Scientist: The target is immunity protein 10 of a polymorphic toxin system from Methylobacterium: MDRDTPLDDVTTFTVGRVRHDEENGICLISGADDEEEPAGYFIIQIEKGDPDGPLIEVFGEDLTQSDGVVSLEIGVRHLLFTFEPTSTIGSEMPAVRIESETEIAPIVRTRLTLAFGKRVARA

The starting minibinder is: QLNLPFSKDAGPGDYFLTQLARDNRERNPIFRRMLEIIEEEEPTAREAGLALRYFFYLRRASRREGLSDEEILRRARERLEELIREAREQ

Computed backbone of the complex, before any changes:
């Protein structure tokens, strides 16, 4: 019996780039598979001082939640989110891997590291 | 880059889709036309976001249903006007 089965329930999609927008104390980090006709996308909204943590949306308005991230891996060209299994997103997609066609910019790494803290794993 | 003011009442997708539309307006006139509709109707950020979610949904559906750009824009405007009207009735 295989008791250490690797995490194989990972939703993976590719974005052209991971975007960073900042205005009025709100930081958006996002990406879409097709910026003209998005079908797969992710969005992280970070507001300074928000006690609920980052607001996260993946693939649809009905898959939106406050934080619920167990771990985040930040690679050169990928992000891997693992979610609480009972969370809105986690119950549908326990892990989401975003592949990026371009390198993830340093500002994105900085903002995600600040937002998720010790939950960020080395990649 | 973002022209609409941020608001806690607007969700992350509202701002993201607005930014996508802005980034595409020089590539494809449908995006410029949609942004002009939004500016003309003067919606809240949430109303604009909901209309843009519908607009992008219609663009995806057009591959299967053969919707023209004009029909997409007409339906997106109707949705925006409906959202604005509903907000006033509250």
């Amino acid at each position: 019996m295989d008791r250490d089965t690797p995490l194989d329930d990972v939703t993976t999609f590719t974005v052209g780039r991971v975007r960073h927008d900042e205005e009025n104390g709100i930081c958006l980090i996002s990406g879409a598979d097709d910026e003209e006709e998005p079908a797969g996308y992710f969005i992280i909204q970070i507001e300074k001082g928000d006690p609920d943590g980052p607001l996260i949306e993946v693939f649809g308005e009905d898959l939106t939640q406050s934080d619920g991230v167990v771990s985040l891996e930040i690679g050169v060209r990928h992000l891997l989110f693992t979610f609480e299994p009972t969370s809105t997103i986690g119950s549908e997609m326990p892990a989401v891997r975003i592949e990026s066609e371009t390198e993830i910019a340093p500002i994105v790494r900085t903002r995600l590291t600040l937002a998720f803290g010790k939950r960020v794993a080395r990649a | 880059q973002l022209n609409l003011p941020f608001s806690k009442d607007a969700g992350p997708g509202d701002y993201f889709l607005t930014q996508l539309a802005r980034d595409n307006r020089e590539r494809n006139p449908i995006f410029r036309r949609m942004l002009e509709i939004i500016e003309e109707e003067e919606p809240t950020a949430r109303e604009a976001g909901l209309a843009l979610r519908y607009f992008f949904y219609l663009r995806r559906a057009s591959r299967r249903e053969g919707l023209s750009d004009e029909e997409i824009l007409r339906r997106a405007r109707e949705r925006l006007e409906e959202l604005i009207r509903e907000a006033r009735e509250q």

Every structure and binding outcome here is computed, not measured.

Binder F16 rests on target S30, A32, Y41 and I43, and binder D23 forms salt bridges with target R17 and R19. Should I expect F16L/D23W to boost binding?

Colleague: No, expect a decline. The variant has no reliable pose. Leucine probably covers less of the target's strands, and tryptophan cannot form salt bridges.

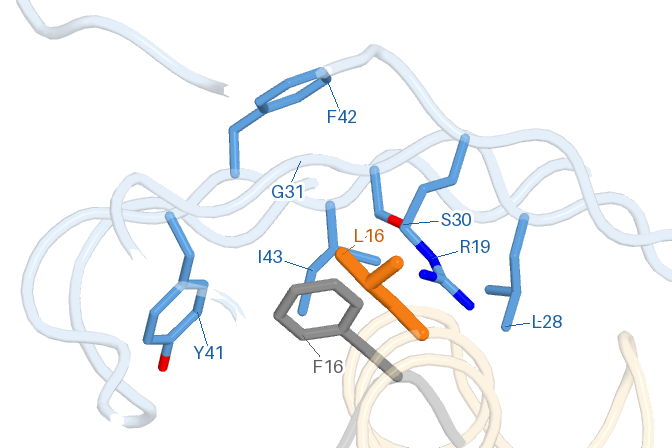
F16L near target S30, Y41 and I43, with the old side chain gray, the new one orange and target residues blue. Throughout, dashed lines are the polar contacts of just the one model drawn; some don't hold up in repeat predictions, and the text doesn't count them.

Scientist: Back on the start, binder L20 touches target R19, E35 and P38, and binder N24 hydrogen-bonds to that glutamate's backbone. Which direction does binding move with L20K/N24G?

Colleague: Downward, in the prediction, with the placement uncertain. Lysine may be repelled by target R19, while glycine gives up the hydrogen bond and may loosen the first helix.

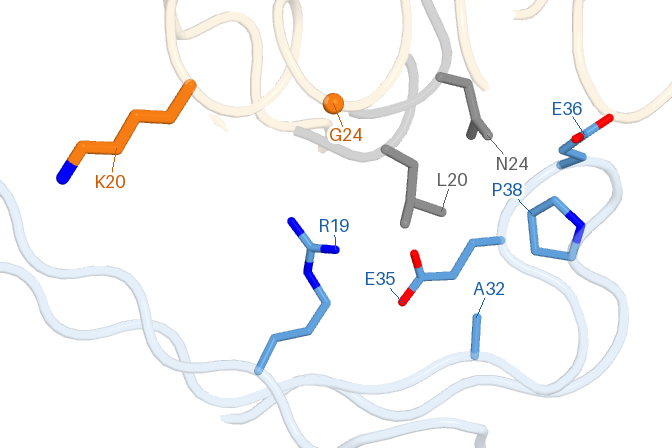
L20K/N24G near target R19, E35 and P38.

Scientist: Binder K8, in a loop, has no lasting contact, while binder P12 sits against target I43 and L55. Does K8Y/P12S make it bind better?

Colleague: No, it is predicted to bind worse. Losing proline's nonpolar contact may matter, but without a dependable pose the cause stays open.

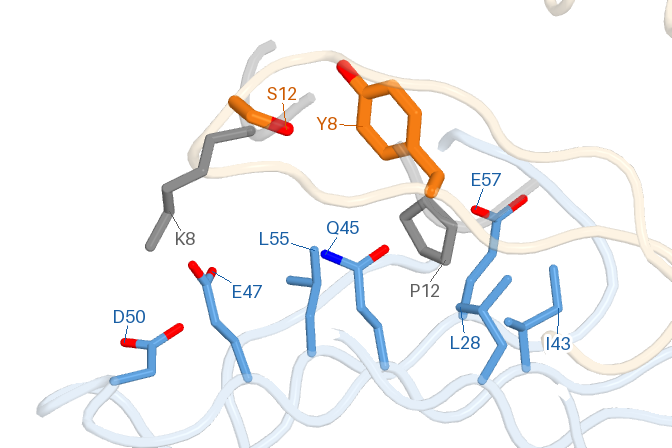
K8Y/P12S near target I43, Q45 and L55.

Scientist: Would P12R/L20I, replacing that proline and the leucine beside target R19, be a gain or a loss?

Colleague: A predicted loss, with no settled pose. Arginine may be too large for the proline's site, and branched isoleucine may suit the helix less than leucine.

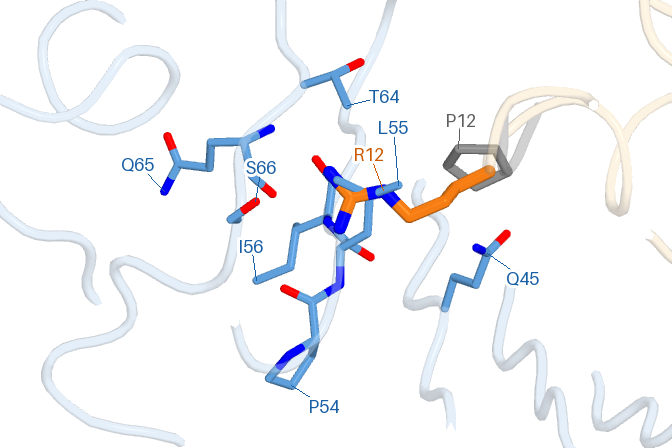
P12R near target Q45, L55 and T64.

Scientist: In the binder's third helix, F56 lies on target E36 and P38. Binder R60 touches target E37 and A39 and hydrogen-bonds to the P38 backbone. Should I expect a boost from F56D/R60L?

Colleague: No, a decline is expected. The pose is uncertain, but adding a negative charge and removing a positive one probably suits this acidic loop poorly.

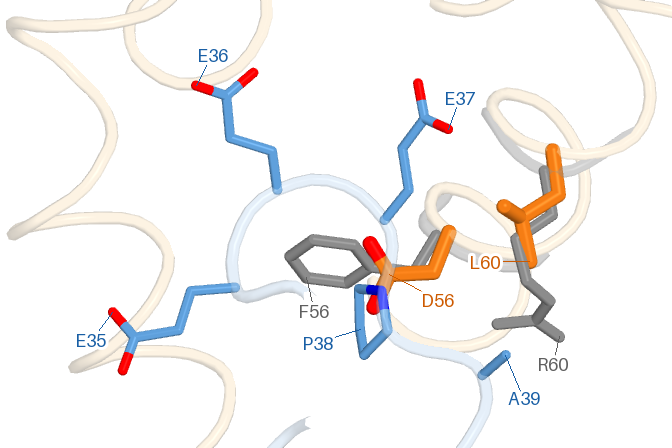
F56D/R60L near target E36, E37 and P38.

Scientist: Binder L2 grazes target E23, and binder N24 bonds to the backbone of target E35. Where does L2H/N24Y take binding?

Colleague: Downward, as modelled, and the new contacts are unclear. Both variants replacing N24 fare worse, hinting that its hydrogen bond matters, though neither isolates it.

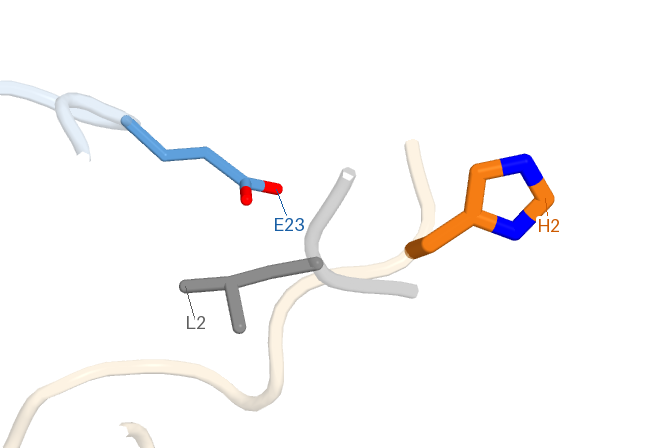
L2H near target E23.

Scientist: Binder L20 lies beside target R19, and binder R46 forms a salt bridge with target E61. Does L20K/R46T bind better?

Colleague: No, predicted binding falls. No trustworthy pose emerges, but the missing salt bridge and a lysine beside an arginine could each contribute.

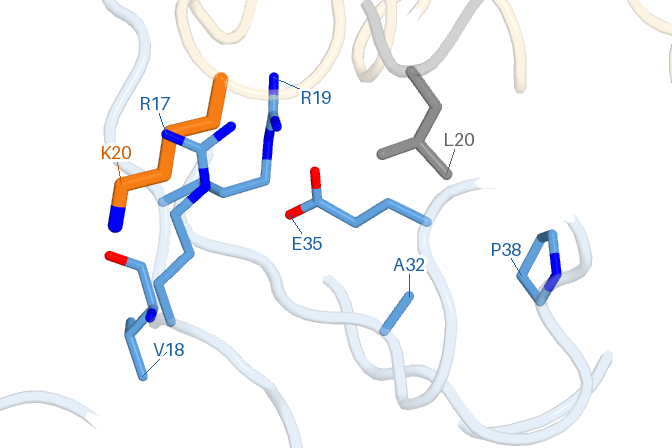
L20K near target R19, E35 and P38.

Scientist: Binder F6 has no stable contact, and binder L50 only brushes target E61. Is F6R/L50Q a gain or a loss?

Colleague: A predicted gain, making this the current lead. Binder Q50 hydrogen-bonds to target E61, plausibly a better match than leucine. Binder R6 finds no steady partner, though its charge may suit the acidic target.

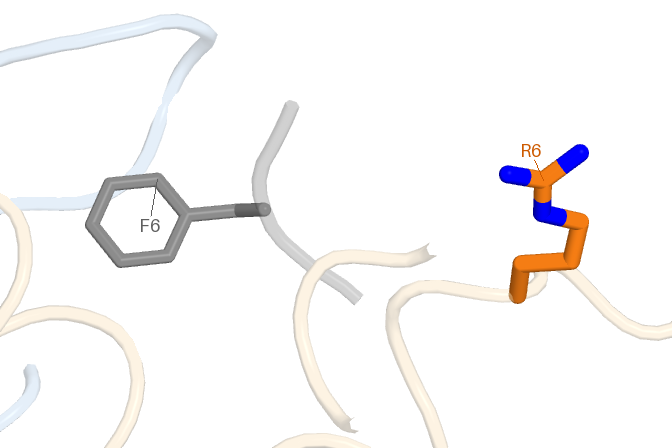
F6R, with no target residue close enough to draw.

Scientist: Binder F16 covers the target's strands around Y41 and I43. Binder R53 hydrogen-bonds to target Y41, pairs with E57 and touches E61. Should I expect F16S/R53H to improve the current lead?

Colleague: No, expect a steep decline, with no reliable pose. Serine cannot replace the ring's surface, and short, mostly neutral histidine probably cannot maintain arginine's network.

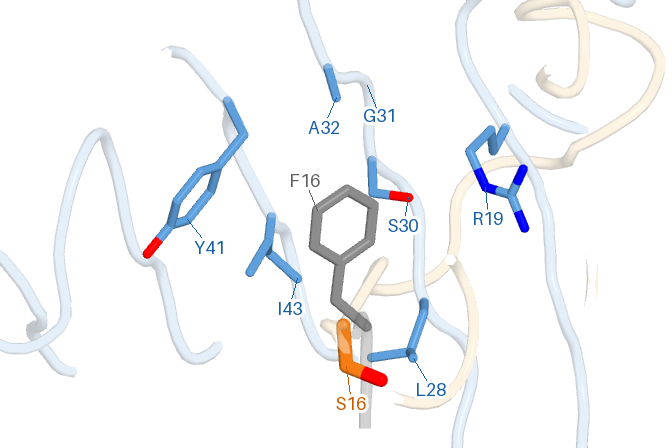
F16S near target S30, Y41 and I43.

Scientist: Binder L17 just reaches target P38, and binder E40, in the second helix, makes no regular contact. Which way does binding go with L17F/E40R?

Colleague: Upward, by prediction, so both changes join the current lead. Binder F17 rests on target P38 and Y41, probably filling space that leucine leaves open. Binder R40 has no steady contact but may help through overall charge. Elsewhere, binder R6 bonds to the backbone of target N24, binder D23 approaches the like-charged target E35, and binder F16 leaves target A32.

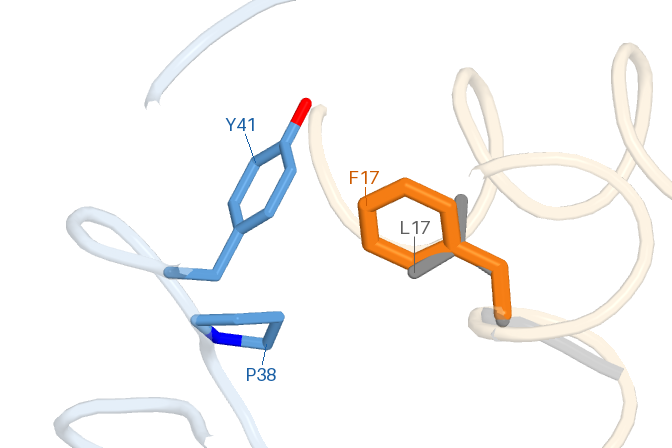
L17F near target P38 and Y41.

Scientist: Besides that bond, binder R6 now touches target I26 and pairs with E47. Binder P12 contacts target I43, Q45, L55, E57 and T64. Does R6F/P12I strengthen binding?

Colleague: No, predicted binding stays about the same, and the current lead stands. Binder F6 touches target E23 and I26 and keeps a backbone bond to N24, while binder I12 adds target I56. Losses may offset this: the salt bridge goes, as do contacts from binder G13, Y15 and Q50 to target E57, I26 and E61, respectively.

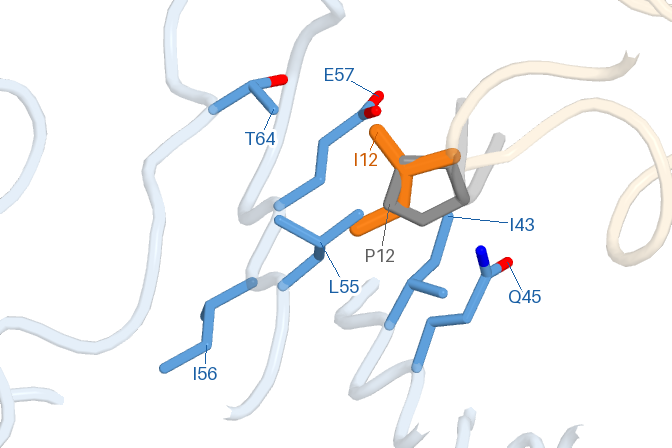
P12I near target I43, L55 and I56.

Scientist: With binder P12 on those strands and binder L20 against target R19, E35 and P38, would P12R/L20F be a gain or a loss?

Colleague: A large predicted loss, without a credible pose. Two bulkier side chains may crowd the interface. Both P12R variants do badly, but both also replace L20, so the blame cannot be divided.

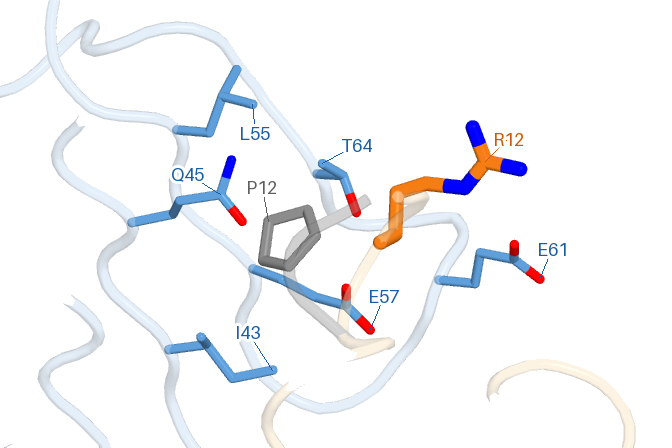
P12R near target I43, L55 and E57.

Scientist: P12M/Q50Y replaces the same proline and the glutamine bonded to target E61. Should I expect a boost?

Colleague: No, expect weaker binding. Binder M12 contacts only target Q45, and binder Y50 merely skims target E61. Binder R6 and Y15 leave target I26, and R6 loses its backbone bond. Neither larger residue seems to reproduce the earlier fit.

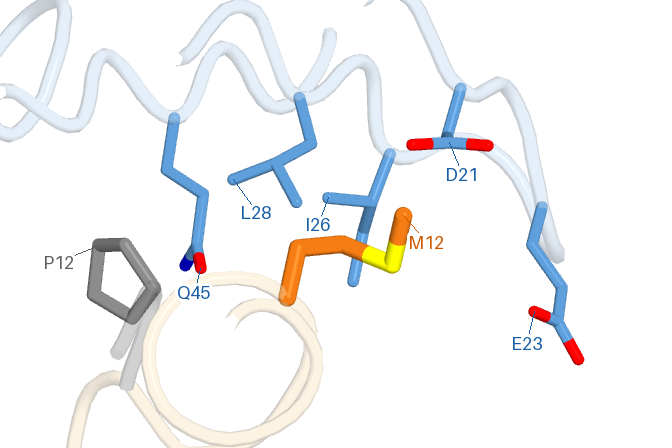
P12M near target I26, L28 and Q45.

Scientist: Binder Q19 touches target D21 and hydrogen-bonds to E23, and binder P12 still sits by target I43 and L55. Which direction for P12S/Q19Y?

Colleague: Predicted binding stays roughly flat, so neither change is kept. Binder S12 touches target L55 and hydrogen-bonds to E57. Binder Y19 keeps glutamine's contacts and, along with F16, reaches target L28. These additions may balance serine's smaller surface and binder R6 losing its contacts.

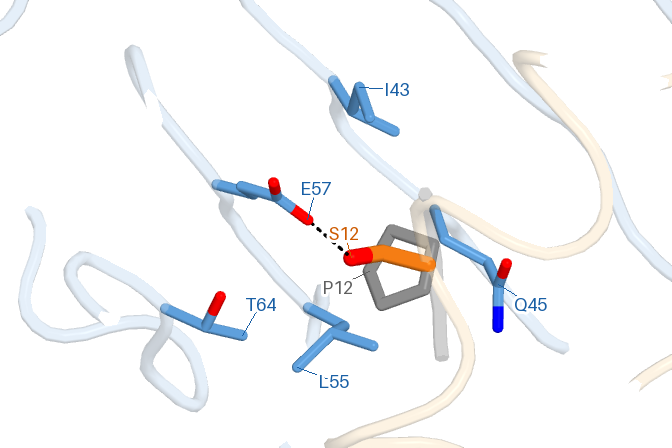
P12S near target L55 and E57.

Scientist: Binder Y15 leans on target I26, while binder Y54 has no consistent contact. Does Y15R/Y54L bind better?

Colleague: Yes, predicted binding rises, and this becomes the current lead. Binder R15 still touches target I26 and adds a hydrogen bond to Q45, suggesting that a long chain with a polar tip fits here. Binder L54 stays off the target, so its share is unknown. The gain comes despite binder R6 losing its contacts.

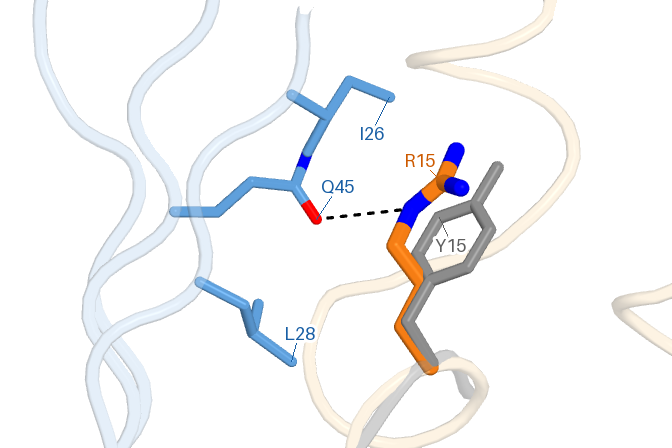
Y15R near target I26, L28 and Q45.

Scientist: With binder R15 on target I26 and Q45, and binder N24 bonded to the backbone of target E35, is R15Q/N24S a gain or a loss?

Colleague: A computed loss. Binder Q15 only grazes target I26 and L28, as binder S24 does target E35 and E36. Both seem too short to keep their hydrogen bonds. Binder G13 also loses its backbone bond to target E57, and binder D23 nears target E35.

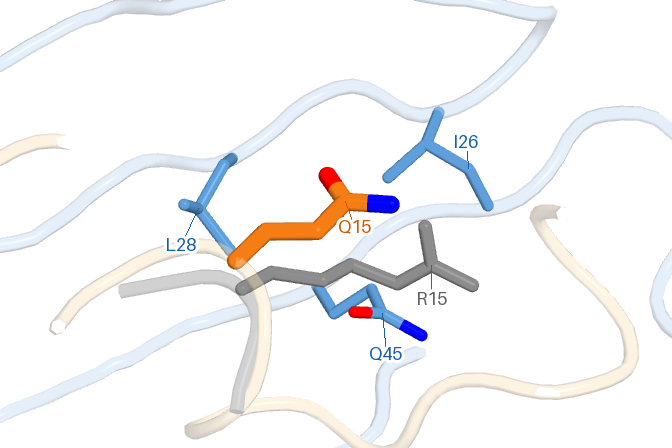
R15Q near target I26, L28 and Q45.

Scientist: Which design is best overall?

Colleague: The one carrying F6R/Y15R/L17F/E40R/L50Q/Y54L, predicted to bind far better than the start: QLNLPRSKDAGPGDRFFTQLARDNRERNPIFRRMLEIIEREEPTAREAGQALRLFFYLRRASRREGLSDEEILRRARERLEELIREAREQ

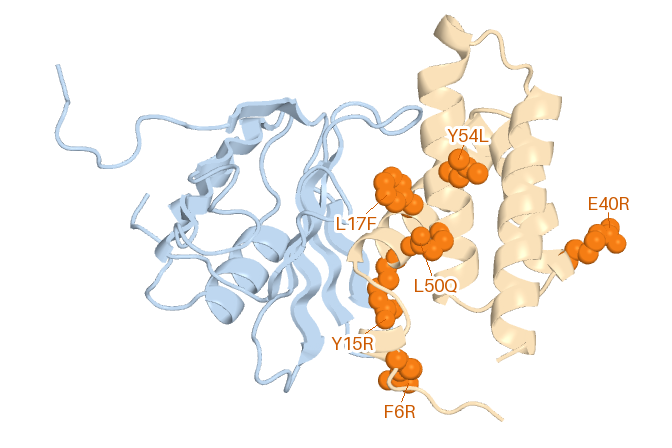
The final complex, with the target pale blue, the binder pale orange and side chains differing from the start as orange spheres.

Scientist: What does this target want from a binder?

Colleague: The changes come in pairs, so individual roles are inferred. On the binder's first helix, the predictions favor aromatic F16 and F17 around target Y41, leucine at 20, acidic D23 facing target R17 and R19, and hydrogen bonds from binder R15 and N24. Position 12 takes proline, with isoleucine or serine tolerated in some combinations.

On the third helix, they favor polar Q50 and cationic R53 facing target E61 and E57, with binder F56, R59, R60 and R63 along the target's acidic loop, though R59 and R63 are never varied. They argue against long side chains at binder position 12, lysine at 20, shrinking F16, shortening the hydrogen-bonding residues, and placing negative charge against that loop.